# Designing an antibody Fv against a DjlA N-terminal domain protein

The target, a co-chaperone DjlA N-terminal domain-containing protein from Myxococcota: MQPNERKLYVQILGQVLIADGALSDAERTYLDGVMDALQMSADERRAAFAGISVDSPIEERVAGLGASARDRLRGELARAVDGGDETAILERVRAALA

The starting Fv: VH: QVQLVQSGAEVKKPGSSVKVSCKASGGDFDNRATSWVRQAPGQGLEYLGYILAYYDIINYNEKFKGRVTITADKSTSTAYMELSSLRSEDTAVYYCARVERRGDSRSRRRYVWGQGTMVTVSS VL: DVVMTQSPLSLPVTLGQPASISCRSSQSLVGSKGNNYLNWFQQRPGQSPRRLIYKASNRASGVPDRFSGSGSGTDFTLKISRVEAEDVGVYYCMQNLYQYMTFGQGTKLEIK

In silico complex, binder last:
Amino acid sequence: MQPNERKLYVQILGQVLIADGALSDAERTYLDGVMDALQMSADERRAAFAGISVDSPIEERVAGLGASARDRLRGELARAVDGGDETAILERVRAALA
Amino acid sequence: QVQLVQSGAEVKKPGSSVKVSCKASGGDFDNRATSWVRQAPGQGLEYLGYILAYYDIINYNEKFKGRVTITADKSTSTAYMELSSLRSEDTAVYYCARVERRGDSRSRRRYVWGQGTMVTVSS
Amino acid sequence: DVVMTQSPLSLPVTLGQPASISCRSSQSLVGSKGNNYLNWFQQRPGQSPRRLIYKASNRASGVPDRFSGSGSGTDFTLKISRVEAEDVGVYYCMQNLYQYMTFGQGTKLEIK
């Protein structure tokens, strides 16, 4: 996954996971694990989180992902929703991935 | 069980800045977003922005872009909102608010509000 | 941006009569499992806002059963079956799809 795609990918996951204003220990561990697997540096993580904004349509972030990143994101979203409340941001991301 | 205690009322001149504090007691400060909302006299509620301290995720209402700065001090469990270039229309009660969640994300949610901070901007 | 539009903005009501407040969202608030991420808040004079309804139709703890919420998608309603003197205040709808909140303009309920 290219550096720009890693940034968009983490921003999408971050928005989905923090949609209700809270992180559980499991959600935090999960997102940290995703960033570790993507080998993101501390600077890359800070840049990704600084760019999480409700001013940009999340559909545009999804559109910036290549096919491989989109397939990975579909799998990650299945995990992120398991046992949790649905949010409209999650539905928008899934529709954009369809 | 979570309480949000805000700093006291302030009187400011146009063009100056104000910084309002919001200290959380109890709960998991780092992993809960702290939101800022204001209410001008006779007006509705207006969202300013939020911070999630664990990841330093900060978001601002575009209306206030460039004038609002939201920060947190994890060691004191305190969030701050600073509004610069104050105008008379910034006179309002400023609130912090936080979502409280029981256990994992599957629990019922509550909103906890600070008591409010009156900021008066007058010449 | 999710824009929340309330009507009416002013609602004079006779004691003991019903009241109804509408809220429209610029975007759907429905999740895939049917949950609607819409809240109703009450702000009595001189007090902080208090949540009455969450997920469109669930009463918060300690809220009297004369308050009820309904609706889905983009159109929502708060009803008070019999208005009491203590119900005076401003009522807000609010969406919480993300960490940030966006509120309706408020509806001022007053006893005529």

The site centres on the target's Asp20–Ser24 loop and neighbouring helices, extending to Ile52–Asp55 and Asp85–Arg94. Binder residues carry HC (heavy chain) or LC (light chain); unprefixed residues are the target's. Numbering is sequential along each chain. All structures and binding effects here are computed predictions, not laboratory measurements.

## 1. HC Ile57Tyr and LC Gln27Glu

HC Ile57 rests against Ile18, Phe49 and Ile52; LC Gln27 has no steady partner. Would this mutant outcompete the starting design?

Result: No, it is predicted to lose, so the start remains our working design. The tyrosine adds hydrogen bonds to the Gln11 and Gln15 backbones, while LC Glu27 stays unengaged. However, HC Arg32 and HC Arg101 lose bonds to the central loop's backbone, suggesting that the bulky ring shifts the fit.

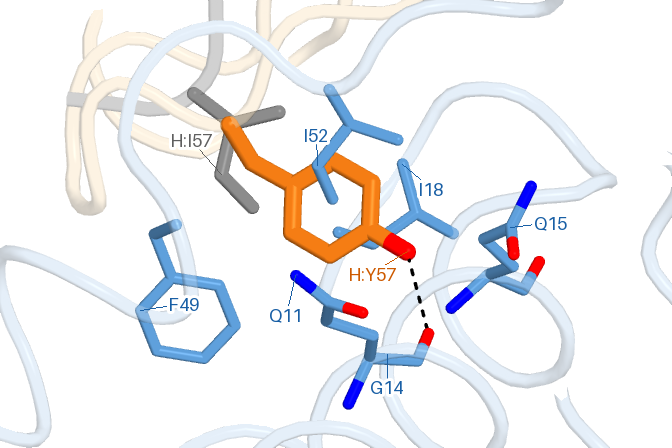
HC Ile57Tyr near Gln15, Ile18, Phe49 and Ile52, with the old side chain gray, the new orange and target residues blue. These views use one predicted model apiece and draw its polar contacts as dashes; the description keeps to bonds found in a majority of the models.

## 2. LC Tyr98Trp and LC Tyr100Phe

LC Tyr98 grazes Ala19 and Arg92, and LC Tyr100 lies against Val54. Would this mutant bind better or worse?

Result: Neither; predicted binding is about the same, and we keep neither change. The tryptophan settles against Arg92 while the phenylalanine leaves Val54, perhaps an even trade.

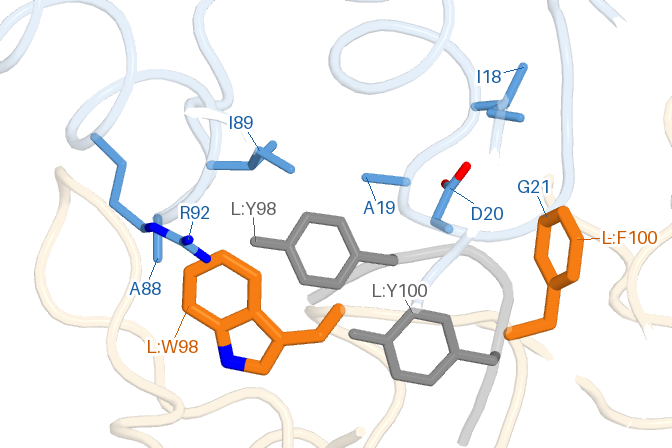
LC Tyr98Trp and LC Tyr100Phe, shown with Ala19, Ala88 and Arg92.

## 3. HC Asn31Leu and HC Arg109Ile

HC Asn31 touches Leu23, and their backbones share a hydrogen bond. HC Arg109 leans on Asp20. Gain, loss or no change?

Result: A predicted gain, and both changes enter the working design. HC Leu31 preserves the Leu23 contacts and reaches Arg28, while HC Ile109 only skims Asp20. Leucine may suit the hydrocarbon stretch of Arg28, though either change could be responsible.

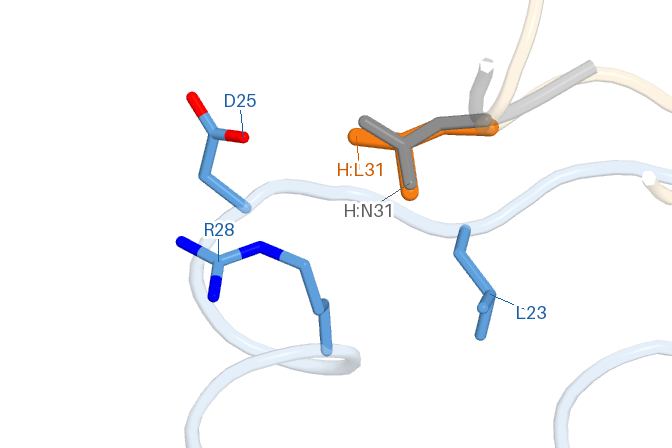
HC Asn31Leu beside Leu23, Asp25 and Arg28.

## 4. HC Tyr55Phe and HC Asp56Asn

HC Tyr55 nestles among Leu23, Leu31, Asp32, Met35 and Phe49, hydrogen-bonding to Asp32 and the Arg28 backbone. HC Asp56 brushes Phe49. Imagine changing both: how would affinity compare?

Result: Predicted affinity is far lower, and we discard the pair. The mutant cannot be placed reliably, so its contacts are unknown. Losing the tyrosine's hydrogen-bonding hydroxyl is a plausible cause, but it is not tested alone.

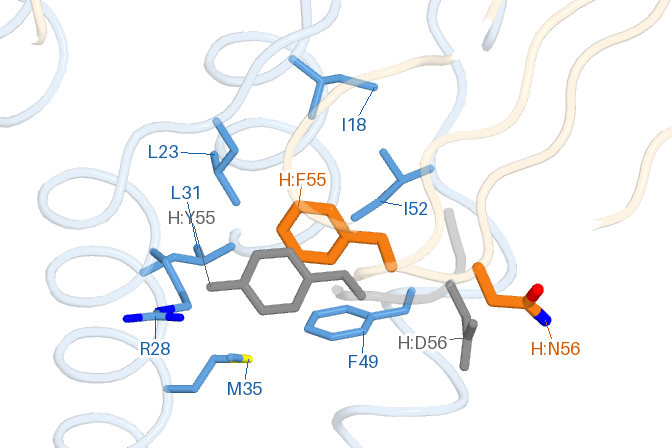
HC Tyr55Phe and HC Asp56Asn, shown with Leu23, Arg28, Met35 and Phe49.

## 5. HC Arg32Asp and LC Tyr98His

HC Arg32 contacts Ala22 and hydrogen-bonds to the Leu23 backbone; LC Tyr98 grazes Arg92. Would these changes compromise the binder's hold?

Result: Yes, a weaker hold is predicted, so neither stays. HC Asp32 loses both contacts and merely brushes Gly21, and LC His98 finds no steady partner. A short, acidic side chain probably fits poorly beside this already acidic loop.

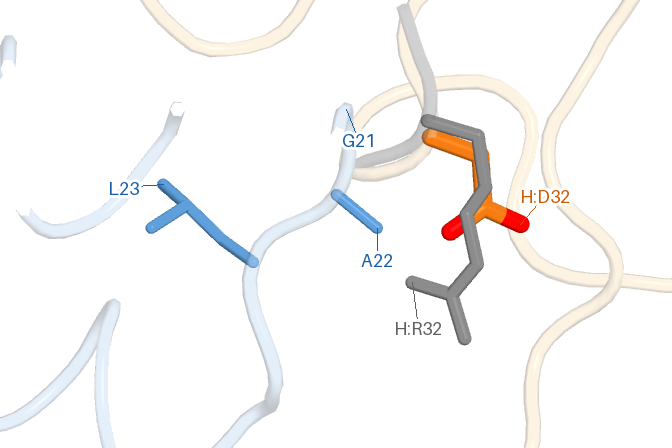
HC Arg32Asp beside Gly21, Ala22 and Leu23.

## 6. HC Asp30Ala and LC Gly31Leu

HC Asp30 makes no lasting contact, and LC Gly31 hardly reaches Glu91. Would this mutant outcompete the working design?

Result: Yes, it is predicted to, and both changes carry forward. LC Leu31 lies against Ala88 and Glu91; elsewhere, HC Leu31 meets Asp25 and HC Arg106 meets Asp20. The new leucine may fill empty space. HC Ala30 remains unengaged, though removing negative charge near an acidic target could also help.

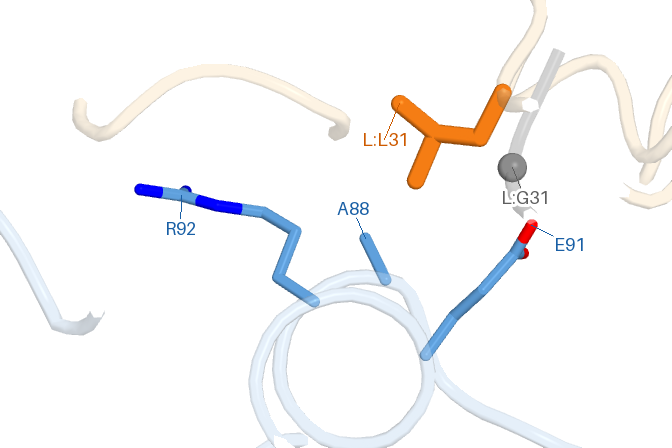
LC Gly31Leu beside Ala88, Glu91 and Arg92.

## 7. HC Ala33Ser and LC Leu97Val

HC Ala33 sits against Gly21, bonded backbone to backbone. LC Leu97 skims Ala88 and Arg92. Would binding be better or worse?

Result: About the same in the prediction, so the working design stands. The serine adds a hydrogen bond to Gly21; the valine touches Ala88 and bonds through its backbone to Arg92. These bonds may only repay the cost of displacing water.

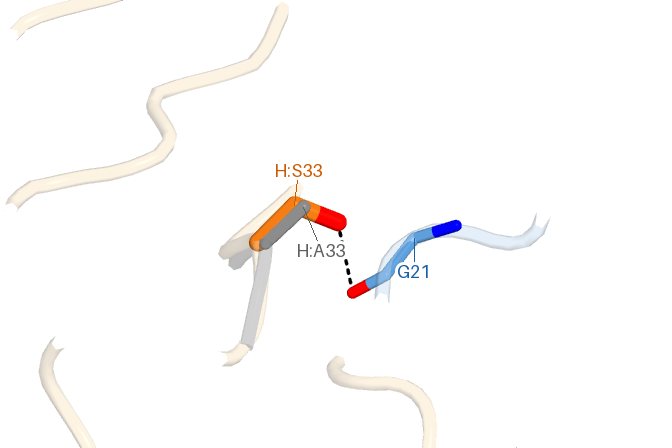
HC Ala33Ser beside Gly21.

## 8. LC Leu97Val and LC Tyr100Pro

LC Leu97 lightly touches Ala88 and Arg92, and LC Tyr100 now only grazes Asp55. Gain, loss or no change?

Result: No predicted change, and neither is adopted. The valine again meets Ala88, while the proline has no steady partner. The LC Tyr100 ring appears dispensable.

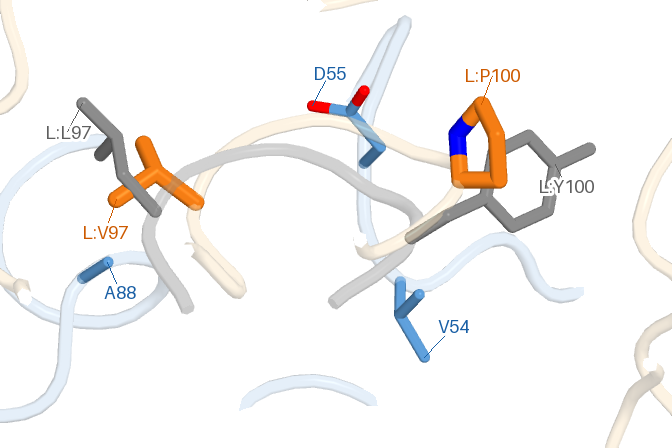
LC Leu97Val and LC Tyr100Pro, shown with Val54, Asp55 and Ala88.

## 9. LC Ser32Pro and LC Tyr100Asp

LC Ser32 has marginal contact with Glu91, as LC Tyr100 does with Asp55. Suppose we replace both: how would affinity compare?

Result: Predicted affinity is comparable, and the working design stays. The proline still brushes Glu91. The aspartate reaches Val54 but sits near the like-charged Asp55, so small gains and penalties may cancel.

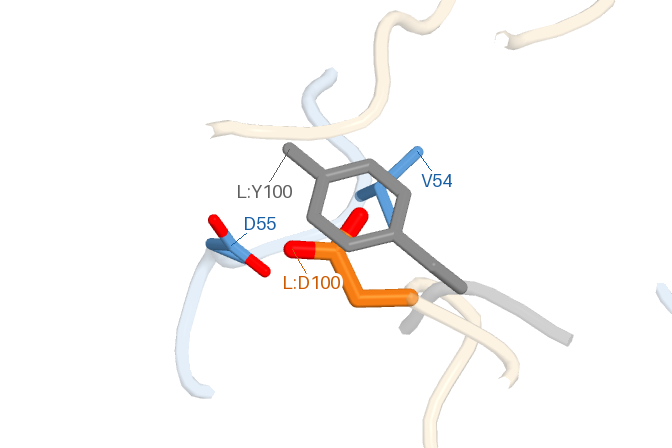
LC Tyr100Asp beside Val54 and Asp55.

## 10. HC Arg32Leu and LC Lys33Asn

HC Arg32 engages Ala22 and the Leu23 backbone. LC Lys33, though near Arg94, forms a salt bridge with Glu86 and holds Glu91 through packing and a backbone hydrogen bond. Would these changes loosen the grip?

Result: Yes, the modelled grip weakens, and we drop both. Packing against Ala22 and Glu91 survives, but those polar bonds vanish, as do bonds from LC Asn35 and LC Tyr37 to Glu91. Packing alone apparently cannot replace them.

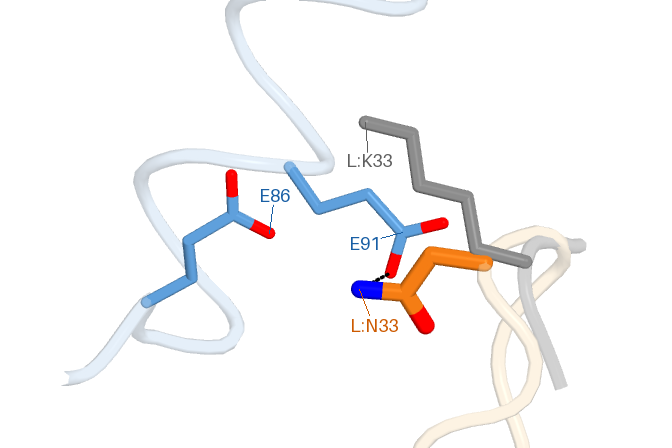
LC Lys33Asn beside Glu86 and Glu91.

## 11. HC Tyr54Thr and LC Lys33Ala

HC Tyr54 lies against Arg28 and hydrogen-bonds to Asp32; LC Lys33 engages Glu86 and Glu91. Would this mutant outcompete the working design?

Result: No, it is predicted to lose and is set aside. The threonine scarcely reaches Arg28 and misses Asp32. The alanine keeps the Glu91 contacts but forfeits the salt bridge. Either shortening could explain the loss.

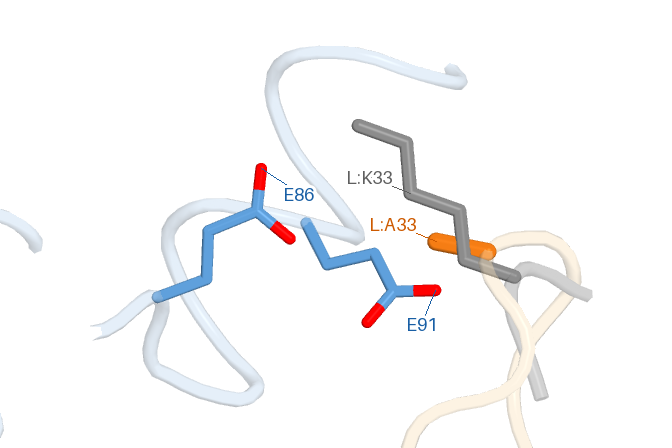
LC Lys33Ala beside Glu86 and Glu91.

## 12. HC Leu31Asn and LC Gln99Ile

HC Leu31 touches Leu23, Asp25 and Arg28, and LC Gln99 rests on Asp55. Would this mutant bind better or worse?

Result: Worse, by prediction, so neither change stays. The asparagine retains Leu23 and Arg28 but loses Asp25, while the isoleucine shifts to Val54. Together with mutant 3, this suggests a preference for HC Leu31, although neither comparison isolates it.

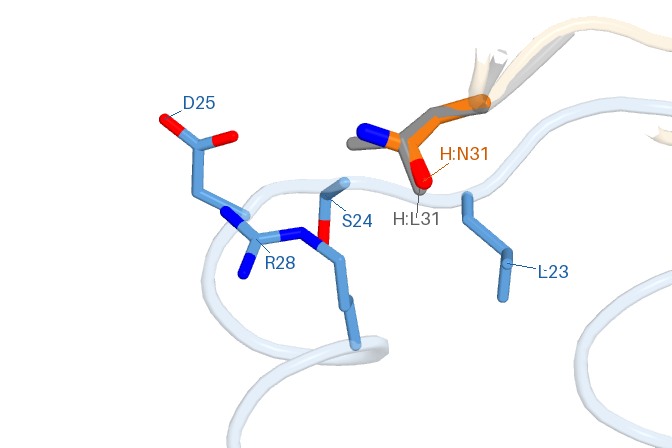
HC Leu31Asn beside Leu23, Asp25 and Arg28.

## 13. HC Tyr54Pro and LC Lys55Ser

HC Tyr54 engages Arg28 and Asp32, while LC Lys55 hydrogen-bonds to the Glu86 backbone. Gain, loss or no change?

Result: A large predicted loss, and we reject the pair. No trustworthy binding arrangement emerges to show new contacts. Proline might distort the loop carrying HC Tyr55, and serine may be too short to reach Glu86.

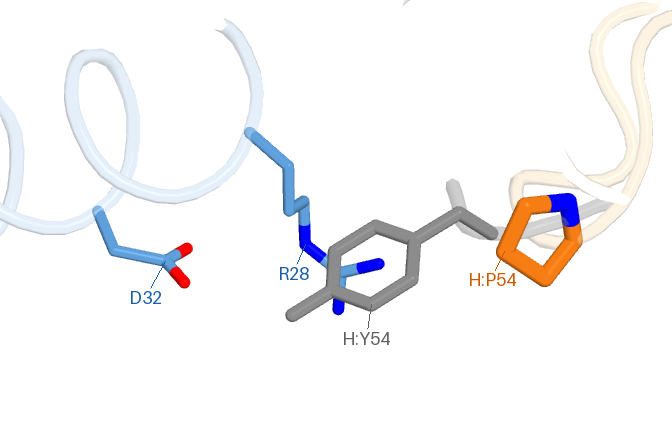
HC Tyr54Pro, shown with Arg28 and Asp32.

## 14. HC Leu31Val and HC Leu52Met

HC Leu31 spans Leu23, Asp25 and Arg28; HC Leu52 touches Ile18 and Leu23. Picture both replaced: how would affinity compare?

Result: Predicted affinity is lower, so both leucines remain. The methionine adds contact with Ala22, but the valine retains only Leu23 and its backbone bond. Valine's shorter reach is a likely cause, though methionine may contribute.

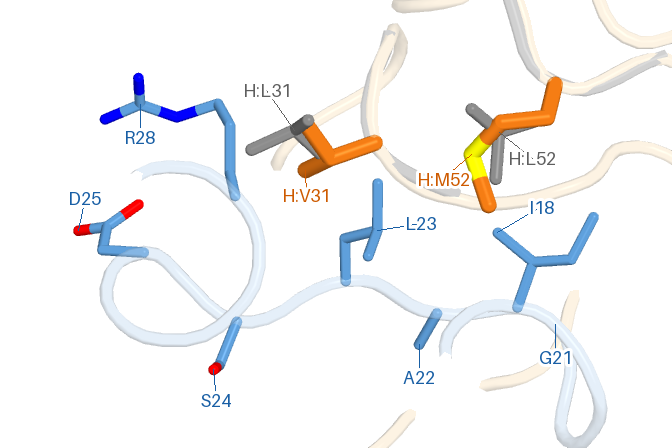
HC Leu31Val and HC Leu52Met, shown with Ile18, Ala22, Leu23, Asp25 and Arg28.

## 15. LC Leu97Asp and LC Gln99Tyr

LC Leu97 skims Ala88 and Arg92, and LC Gln99 contacts Asp55. Would these changes compromise the hold?

Result: Unlikely; the predicted hold is about the same, and neither is adopted. The aspartate meets Ala88 and forms a salt bridge with Arg92, while the tyrosine only grazes Gln15, Pro57 and Ile58. Losing the Asp55 contact and the bond from LC Lys55 to Glu86 may offset the bridge.

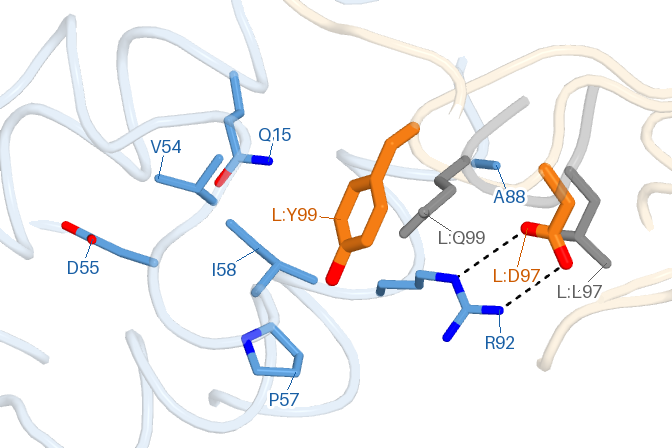
LC Leu97Asp and LC Gln99Tyr, shown with Gln15, Asp55, Ala88 and Arg92.

## What this target wants

The best design is mutant 6, carrying HC Asp30Ala, HC Asn31Leu, HC Arg109Ile and LC Gly31Leu. It is predicted to bind far better than the start, with a confidently modelled interface.

Its sequence: VH: QVQLVQSGAEVKKPGSSVKVSCKASGGDFALRATSWVRQAPGQGLEYLGYILAYYDIINYNEKFKGRVTITADKSTSTAYMELSSLRSEDTAVYYCARVERRGDSRSRIRYVWGQGTMVTVSS VL: DVVMTQSPLSLPVTLGQPASISCRSSQSLVLSKGNNYLNWFQQRPGQSPRRLIYKASNRASGVPDRFSGSGSGTDFTLKISRVEAEDVGVYYCMQNLYQYMTFGQGTKLEIK

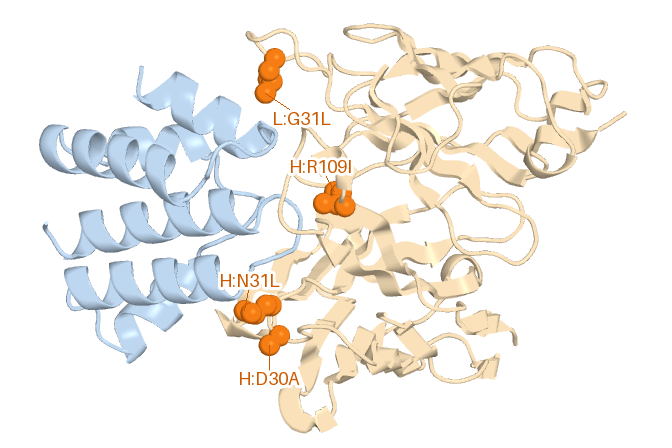
The final complex, with the target pale blue, the binder pale orange and side chains that differ from the start as orange spheres.

Because changes come in pairs, individual preferences remain inferences. At the central loop, the predictions favor backbone pairing by HC Leu31 and HC Ala33, leucine's reach toward Asp25 and Arg28, and long basic side chains: HC Arg32 for the Leu23 backbone, HC Arg101 for Asp20 and Glu27, and HC Arg106 for Asp20.

Alongside, they favor hydroxyl-bearing rings, HC Tyr54 and HC Tyr55, facing Asp32, and aliphatic HC Leu52 and HC Ile57 against Ile18. Around Glu86–Glu91, they favor hydrophobic LC Leu31, positive LC Lys33, and hydrogen bonds from LC Asn35, LC Tyr37 and LC Lys55.

The predictions argue against trimming those heavy-chain tyrosines, introducing proline at HC 54, placing a bulky ring at HC 57, or removing the charge at HC 32 or LC 33. LC positions 97 and 100 tolerate varied side chains, but extra contacts there bring no clear predicted gain.